Mutations in a minibinder against a HEPN domain-containing protein

The target was a HEPN domain-containing protein from Candidatus Woesearchaeota archaeon.

Target sequence: MKCFMEKHHFEQAKLWLEGAKYIASCATEDNNKYAVAVAMAVHSIIKANDTLTYKYLQEVAKRHDEAPKLFEEAIKRHGLDGKSSYKHIIYEAIGNKAKAEYRGAFFSKNDFESIRRNAEKFIKMIEELV

Starting binder sequence: SRKLTPAEQEQVRRDILELAEEVKAEYRRENGLSVDEARYRAEVDKLIEITKKFDDPARVFRQVLRVFEDDPNHDLIFAIADRAQFKAARRAAQ

Predicted complex (target, then binder):
């Protein structure tokens, strides 16, 4: 049972990121498509964090702004201190989610690429632990 | 922006219905749980309406994110939408 839920969260993290890359690459007249792609990449980070926190704490964040606390708790309780620097990726993701939801906020291709690289790095770190 | 033809919209609808069954079966297999069928059907119908209303993938996903943000099945609905868009893109490339 528990490994099925970890696998579900991890597969969802990968799907959200692939969708983000697809939207970023679309030919469209929408000048803020990168806001959509960023929101999807942020979701991928949160689902990847849910994989970790479900594995180590048997819980997931009920709201996205709780995700860094659960990450930190999992790291501390399970001797994963070498991974603590990855918390900034979650923190930045939550900040970008808030900015993406703000009407009129603009995201560039470079803004998306920065978040995409962080999402790839975070997912790869999770893959090594699960 | 380019509007989908009626034939393209109908193909997207058929894809979504097929994918909804596939994604539901995967969810049952992976979690040992079933969806609430009436809720799931309503969610899938809502996704179909979004794809009829909006004429490009970015606009579709903008609405999917907004409409399903608090939906307990948002990950299943997103998986359907994502796979449907990849299928449509592959047909356009052929």

All structures and binding effects described here were predicted by computation, not measured in a laboratory.

1. Gln85Asn shortened a side chain in binder helix 4 that only grazed target Tyr22. Predicted affinity improved over the starting design, and the mutant became the parent sequence. Asn85 packed against Tyr22, suggesting that the shorter amide fitted more readily beside the ring in this background.

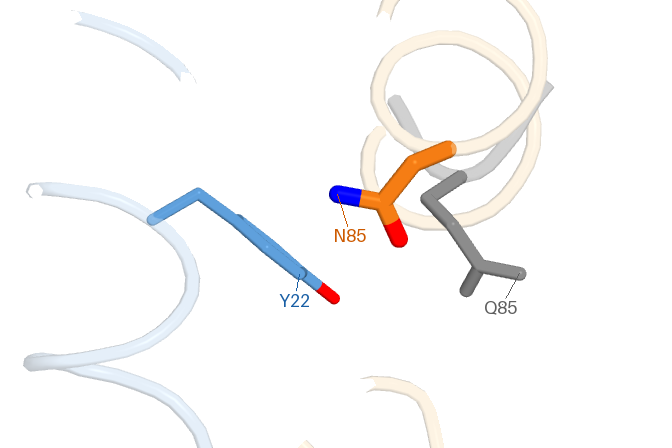
Gln85Asn beside target Tyr22, with the old side chain in gray, the new one in orange and the target residue in blue. Here and below, any dashes link polar atoms that lie close in one sampled model; the description keeps to bonds found in a majority of the models.

2. Phe61Met replaced a ring in binder helix 3 that rested on target Ile23 and Met40. The modelled complex was about as tight as before, so the parent sequence was kept. Met61 lay against target Val36 and Met40; a flexible nonpolar chain could apparently stand in for the ring on this hydrophobic patch.

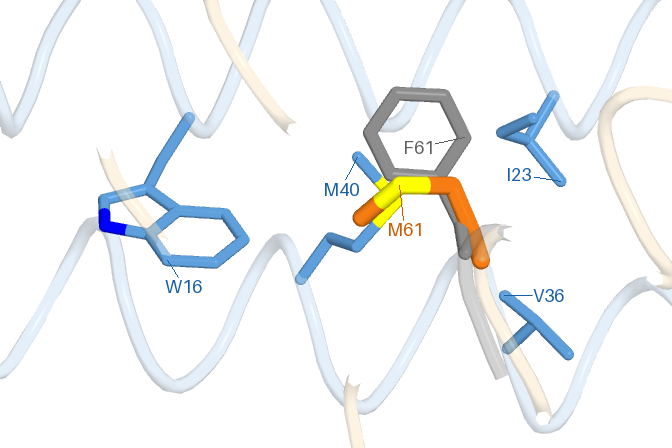
Phe61Met with target Trp16, Ile23, Val36 and Met40.

3. Asn31Thr altered a residue in binder helix 1 that contacted target Met5. Relative to the parent sequence, the mutation made a better predicted binder and was carried forward. Thr31 touched both Met5 and His8 of the target, perhaps because its methyl group offered a better packing surface than the amide. Binder Ala58 also gained contact with target Asp30.

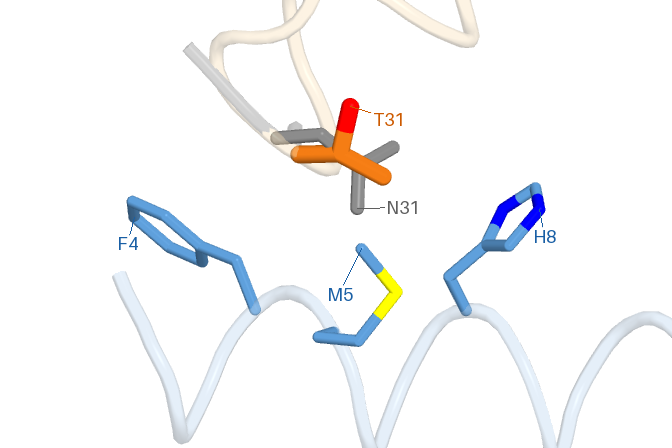
Asn31Thr with target Phe4, Met5 and His8.

4. Arg2Trp exchanged a binder loop residue that lightly brushed target Glu29. Predicted affinity stayed about level, and the mutation was not adopted. Trp2 made no lasting contact with the target, so this position probably contributed little with either side chain.

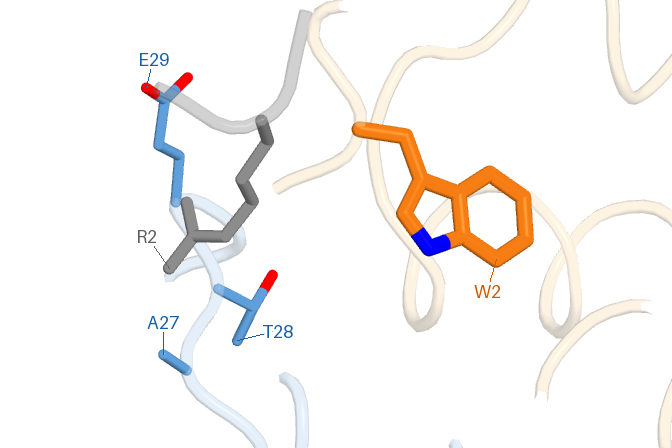
Arg2Trp with target Ala27, Thr28 and Glu29.

5. Asn85Gln restored glutamine where the binder's asparagine had packed against target Tyr22. The complex was predicted to be about as tight as that of the parent sequence, which kept Asn85. Gln85 again only skimmed the ring. Taken with the first mutant, this suggested that the advantage of asparagine depended on the surrounding sequence.

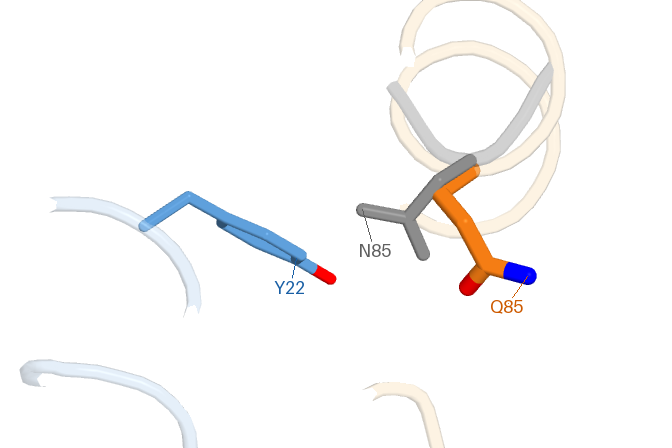
Asn85Gln beside target Tyr22.

6. Asp75His replaced a carboxylate in binder helix 4 that packed against target Gln12 and Lys47, hydrogen-bonded to Trp16 and formed a salt bridge with Lys47. The mutant was a far poorer predicted binder than the parent sequence and was set aside. It could not be placed reliably on the target. Histidine, bulkier and lacking a negative charge, probably could not satisfy the lysine and the indole NH together.

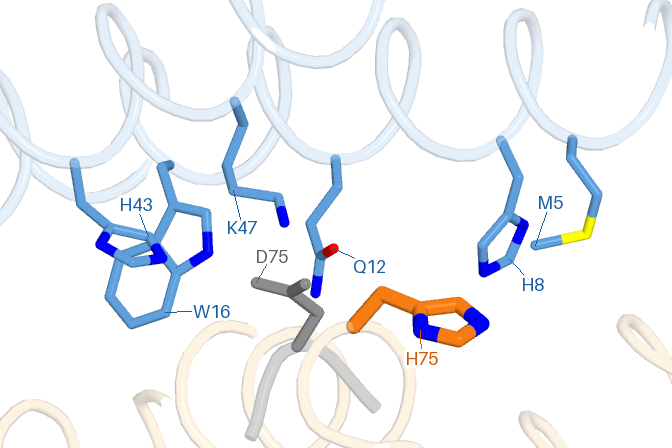
Asp75His with target Gln12, Trp16, His43 and Lys47.

7. Glu30Phe/Asp75His changed binder Glu30, which hydrogen-bonded to target His8, along with Asp75, the partner of target Gln12, Trp16 and Lys47. Predicted affinity fell sharply, and the parent sequence stood. No dependable binding arrangement emerged. Since Asp75His had done similar damage alone, the effect of Glu30Phe could not be judged.

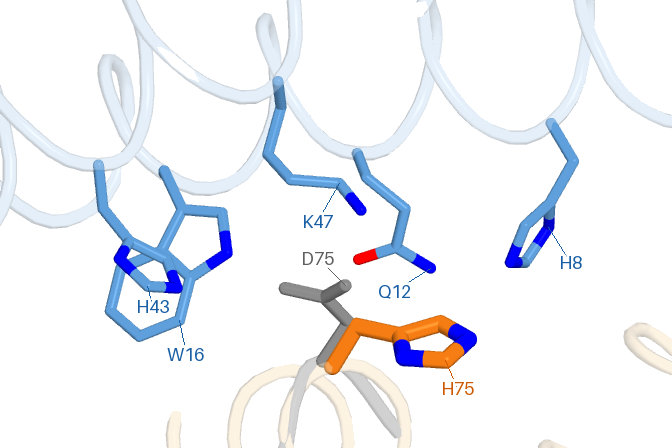
Asp75His with target Gln12, Trp16 and Lys47, the mutant overlaid on the pose of the parent sequence.

8. Phe78Leu reduced a side chain in binder helix 4 that lay across target Leu15, Trp16 and Met40. The modelled complex was much looser, and the mutation was dropped. Leu78 retained only Trp16, while binder Asp56 lost its hydrogen bond to the backbone of target Glu29. The cost may have involved such distant adjustments as well as local packing.

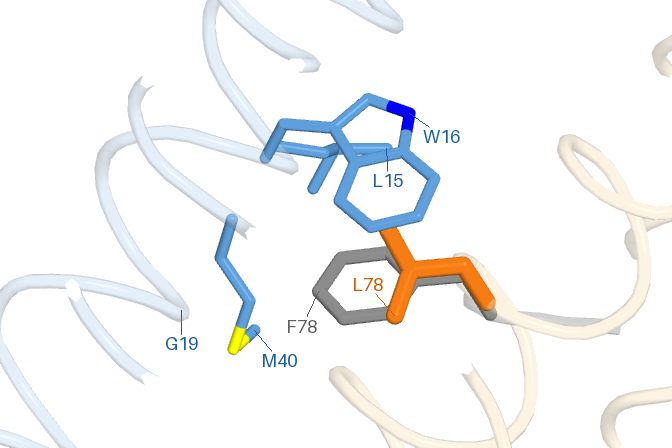
Phe78Leu with target Leu15, Trp16, Gly19 and Met40.

9. Asp56Arg reversed the charge of a binder loop residue that packed against target Thr28 and hydrogen-bonded to both Thr28 and the Glu29 backbone. This made a far poorer predicted binder, leaving the parent sequence in place. Arg56 scarcely reached target Asp30, and binder Pro57 and Ala58 lost packing contacts. A new salt bridge from binder Arg59 to target Asp30 apparently could not replace a short hydrogen-bond acceptor fitted to the target loop.

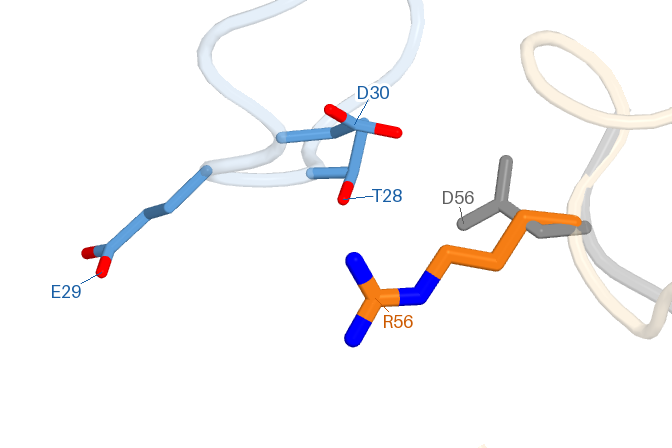
Asp56Arg with target Thr28, Glu29 and Asp30.

10. Ala58Met/Ala89Arg enlarged two binder alanines: Ala58 in helix 3 sat against target Thr28 and Asp30, and Ala89 in helix 4 just brushed target Tyr22. Computed affinity was greatly diminished, and neither mutation was kept. The binder's position on the target was uncertain. Crowding at position 58 was a plausible cause, although the pair did not separate the two effects.

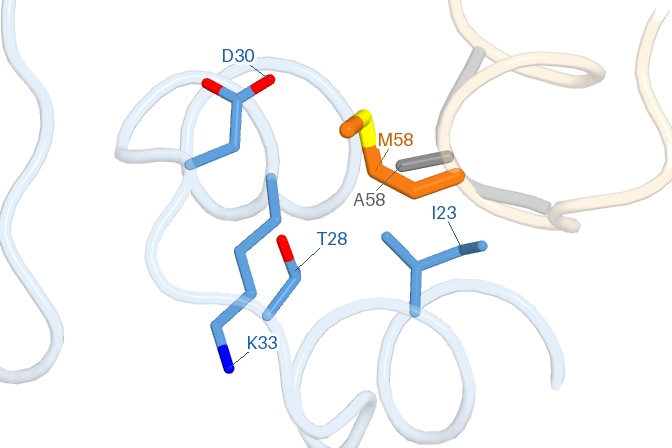
Ala58Met with target Ile23, Thr28, Asp30 and Lys33.

11. Ala58Gln put a longer, polar chain where the binder's methyl group met target Thr28 and Asp30. The complex was predicted to be far looser, so the parent sequence was retained. The binder shifted, leaving Gln58 in faint contact with target Lys97 and costing helix 1 its contacts with target His8. The original arrangement probably had room for only a small residue at position 58.

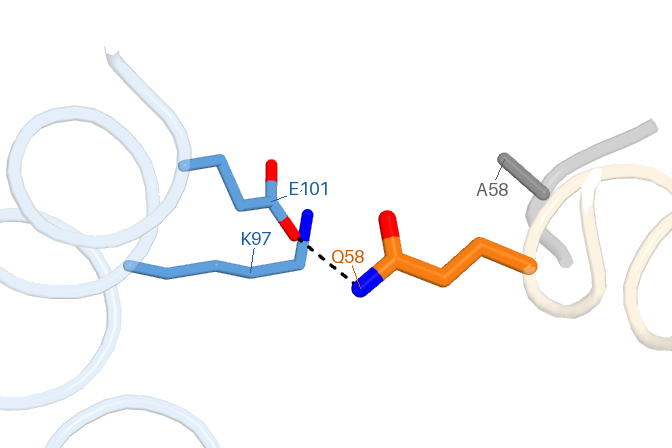
Ala58Gln with target Lys97 and Glu101, the parent binder overlaid on the mutant's pose.

12. Phe86Asn substituted a small amide for a ring in binder helix 4 that packed against target Tyr22. Relative to the parent sequence, the mutant was expected to bind far more weakly and was discarded. The binder moved, Asn86 only grazed target Glu101, and helix 1 lost contacts with target Met5 and His8. Packing between the aromatic rings had probably helped to hold the binder in register.

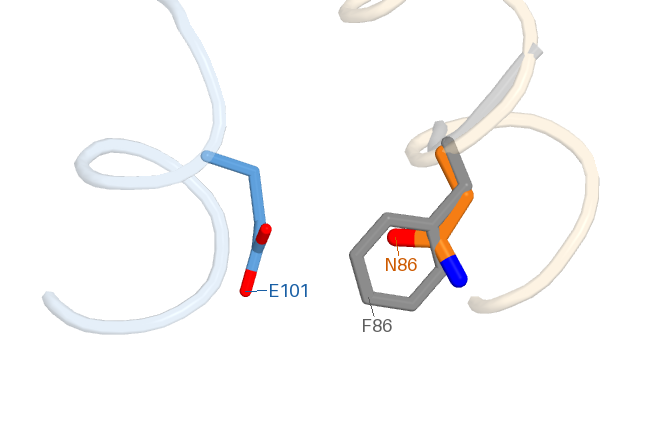
Phe86Asn with target Glu101, the parent binder overlaid on the mutant's pose.

13. Arg2Ser/Phe78Leu changed binder Arg2, in marginal contact with target Glu29, and Phe78, which covered target Leu15, Trp16 and Met40. Predicted affinity dropped steeply, and the parent sequence was unchanged. In a displaced binder, Leu78 met target Trp16 and His43, while Ser2 had no stable partner. Leucine was the likelier cause, given its effect alone.

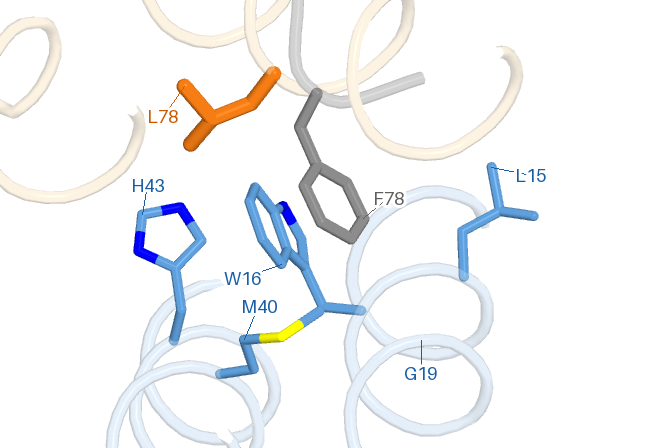
Phe78Leu with target Leu15, Trp16, Met40 and His43.

14. Asp56His/Asn85Phe replaced the binder aspartate that hydrogen-bonded to target Thr28 and Glu29, and the asparagine that lay against target Tyr22. The computed complex was much looser, and the pair was rejected. His56 touched Thr28 but made neither hydrogen bond, whereas Phe85 still packed against Tyr22. The parallel with Asp56Arg pointed to the lost hydrogen bonds, though Asn85Phe was not tested alone.

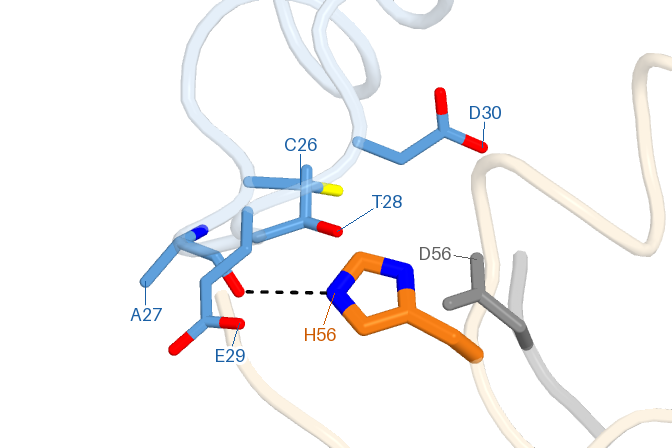
Asp56His with target Cys26, Ala27, Thr28, Glu29 and Asp30.

15. Phe61Met/Phe78Ala removed two binder rings, the first resting on target Ile23 and Met40, the second on Leu15, Trp16 and Met40. The pair made a better predicted binder, which became the parent sequence. Met61 kept both partners and Ala78 touched only Trp16. Elsewhere, binder Pro57 met target Cys26, binder Arg59 met target Asp30, and binder Glu69 hydrogen-bonded to target Tyr102. Neither mutation could be credited alone, and the local contacts did not explain why alanine fared so differently from leucine at position 78.

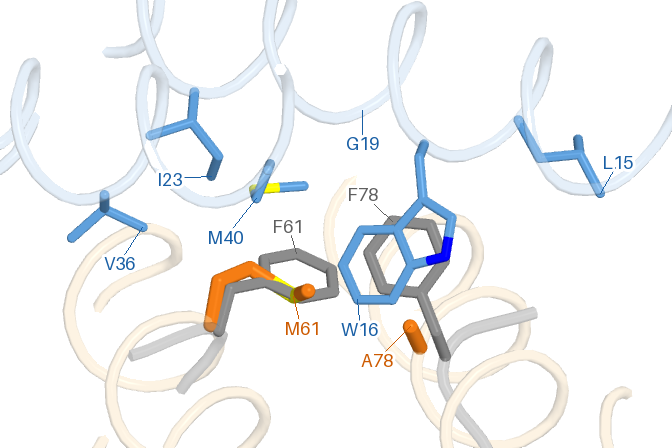
Phe61Met/Phe78Ala with target Leu15, Trp16, Ile23, Val36 and Met40.

16. Ala58Leu/Asp75Leu placed leucines at binder Ala58, which adjoined target Thr28 and Asp30, and Asp75, which engaged target Gln12, Trp16 and Lys47. Predicted affinity fell far below that of the parent sequence, which was kept. The model gave no trustworthy placement of the binder. Crowding at position 58 and loss of the carboxylate at 75 may both have contributed, in line with the single mutants at those sites.

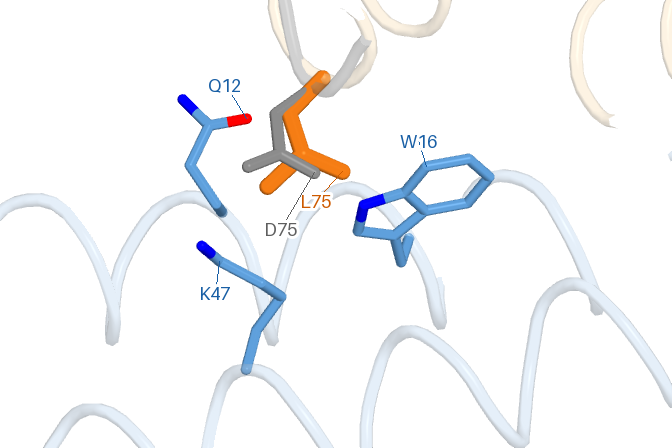
Asp75Leu with target Gln12, Trp16 and Lys47, the mutant overlaid on the pose of the parent sequence.

17. Glu30Thr/Asp82Ile replaced two acidic binder residues. Glu30 hydrogen-bonded to target His8 and packed against Glu11, while Asp82 in helix 4 hardly reached target Gly19 and Met40. The complex was predicted to be tighter than that of the parent sequence, and both mutations were kept. Thr30 only brushed target Phe4, Met5 and His8, but Ile82 packed against Leu15, Trp16, Gly19 and Met40. Covering this hydrophobic surface with a nonpolar chain was the likely benefit, although neither mutation was tested separately.

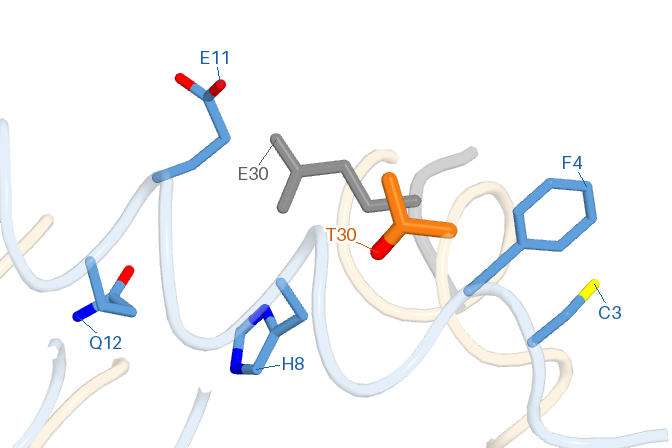
Glu30Thr with target Phe4, His8 and Glu11.

The best design overall carried Glu30Thr/Asn31Thr/Phe61Met/Phe78Ala/Asp82Ile/Gln85Asn and was predicted to bind far better than the starting design.

Final binder sequence: SRKLTPAEQEQVRRDILELAEEVKAEYRRTTGLSVDEARYRAEVDKLIEITKKFDDPARVMRQVLRVFEDDPNHDLIAAIAIRANFKAARRAAQ

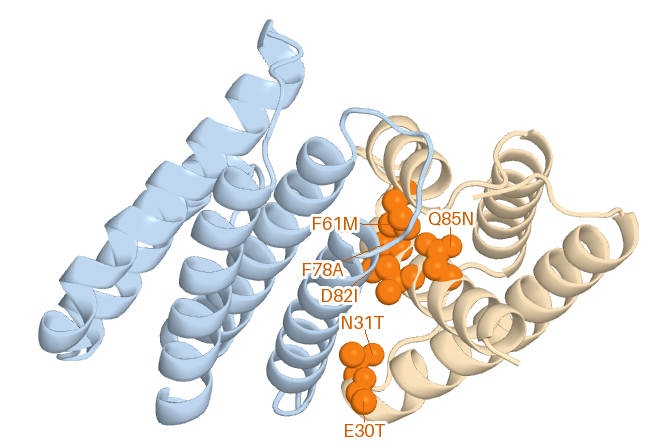
The whole final complex, with the target in pale blue, the binder in pale orange and side chains that differ from the start as orange spheres.

The predictions favored a binder with two short, acidic anchors: Asp75 for target Trp16 and Lys47, and Asp56 for the target loop at Thr28 and Glu29. They also favored a small residue at binder position 58 and an aromatic ring at 86 against target Tyr22. Binder Arg62 formed a salt bridge with target Asp30, and binder Leu65 packed against target Trp16 and Ala39, but neither was varied.

Over the target's hydrophobic face of Leu15, Trp16, Ile23 and Met40, the preferred binder combination was the nonpolar set Met61, Ala78 and Ile82, each adopted as part of a pair. Binder Thr31 suited target Met5 and His8, while the preference for Asn85 depended on context and position 2 appeared to matter little. The predictions argued against replacing either anchoring aspartate, enlarging Ala58, putting a small polar residue at 86, or placing leucine at 78 while Phe61 remained.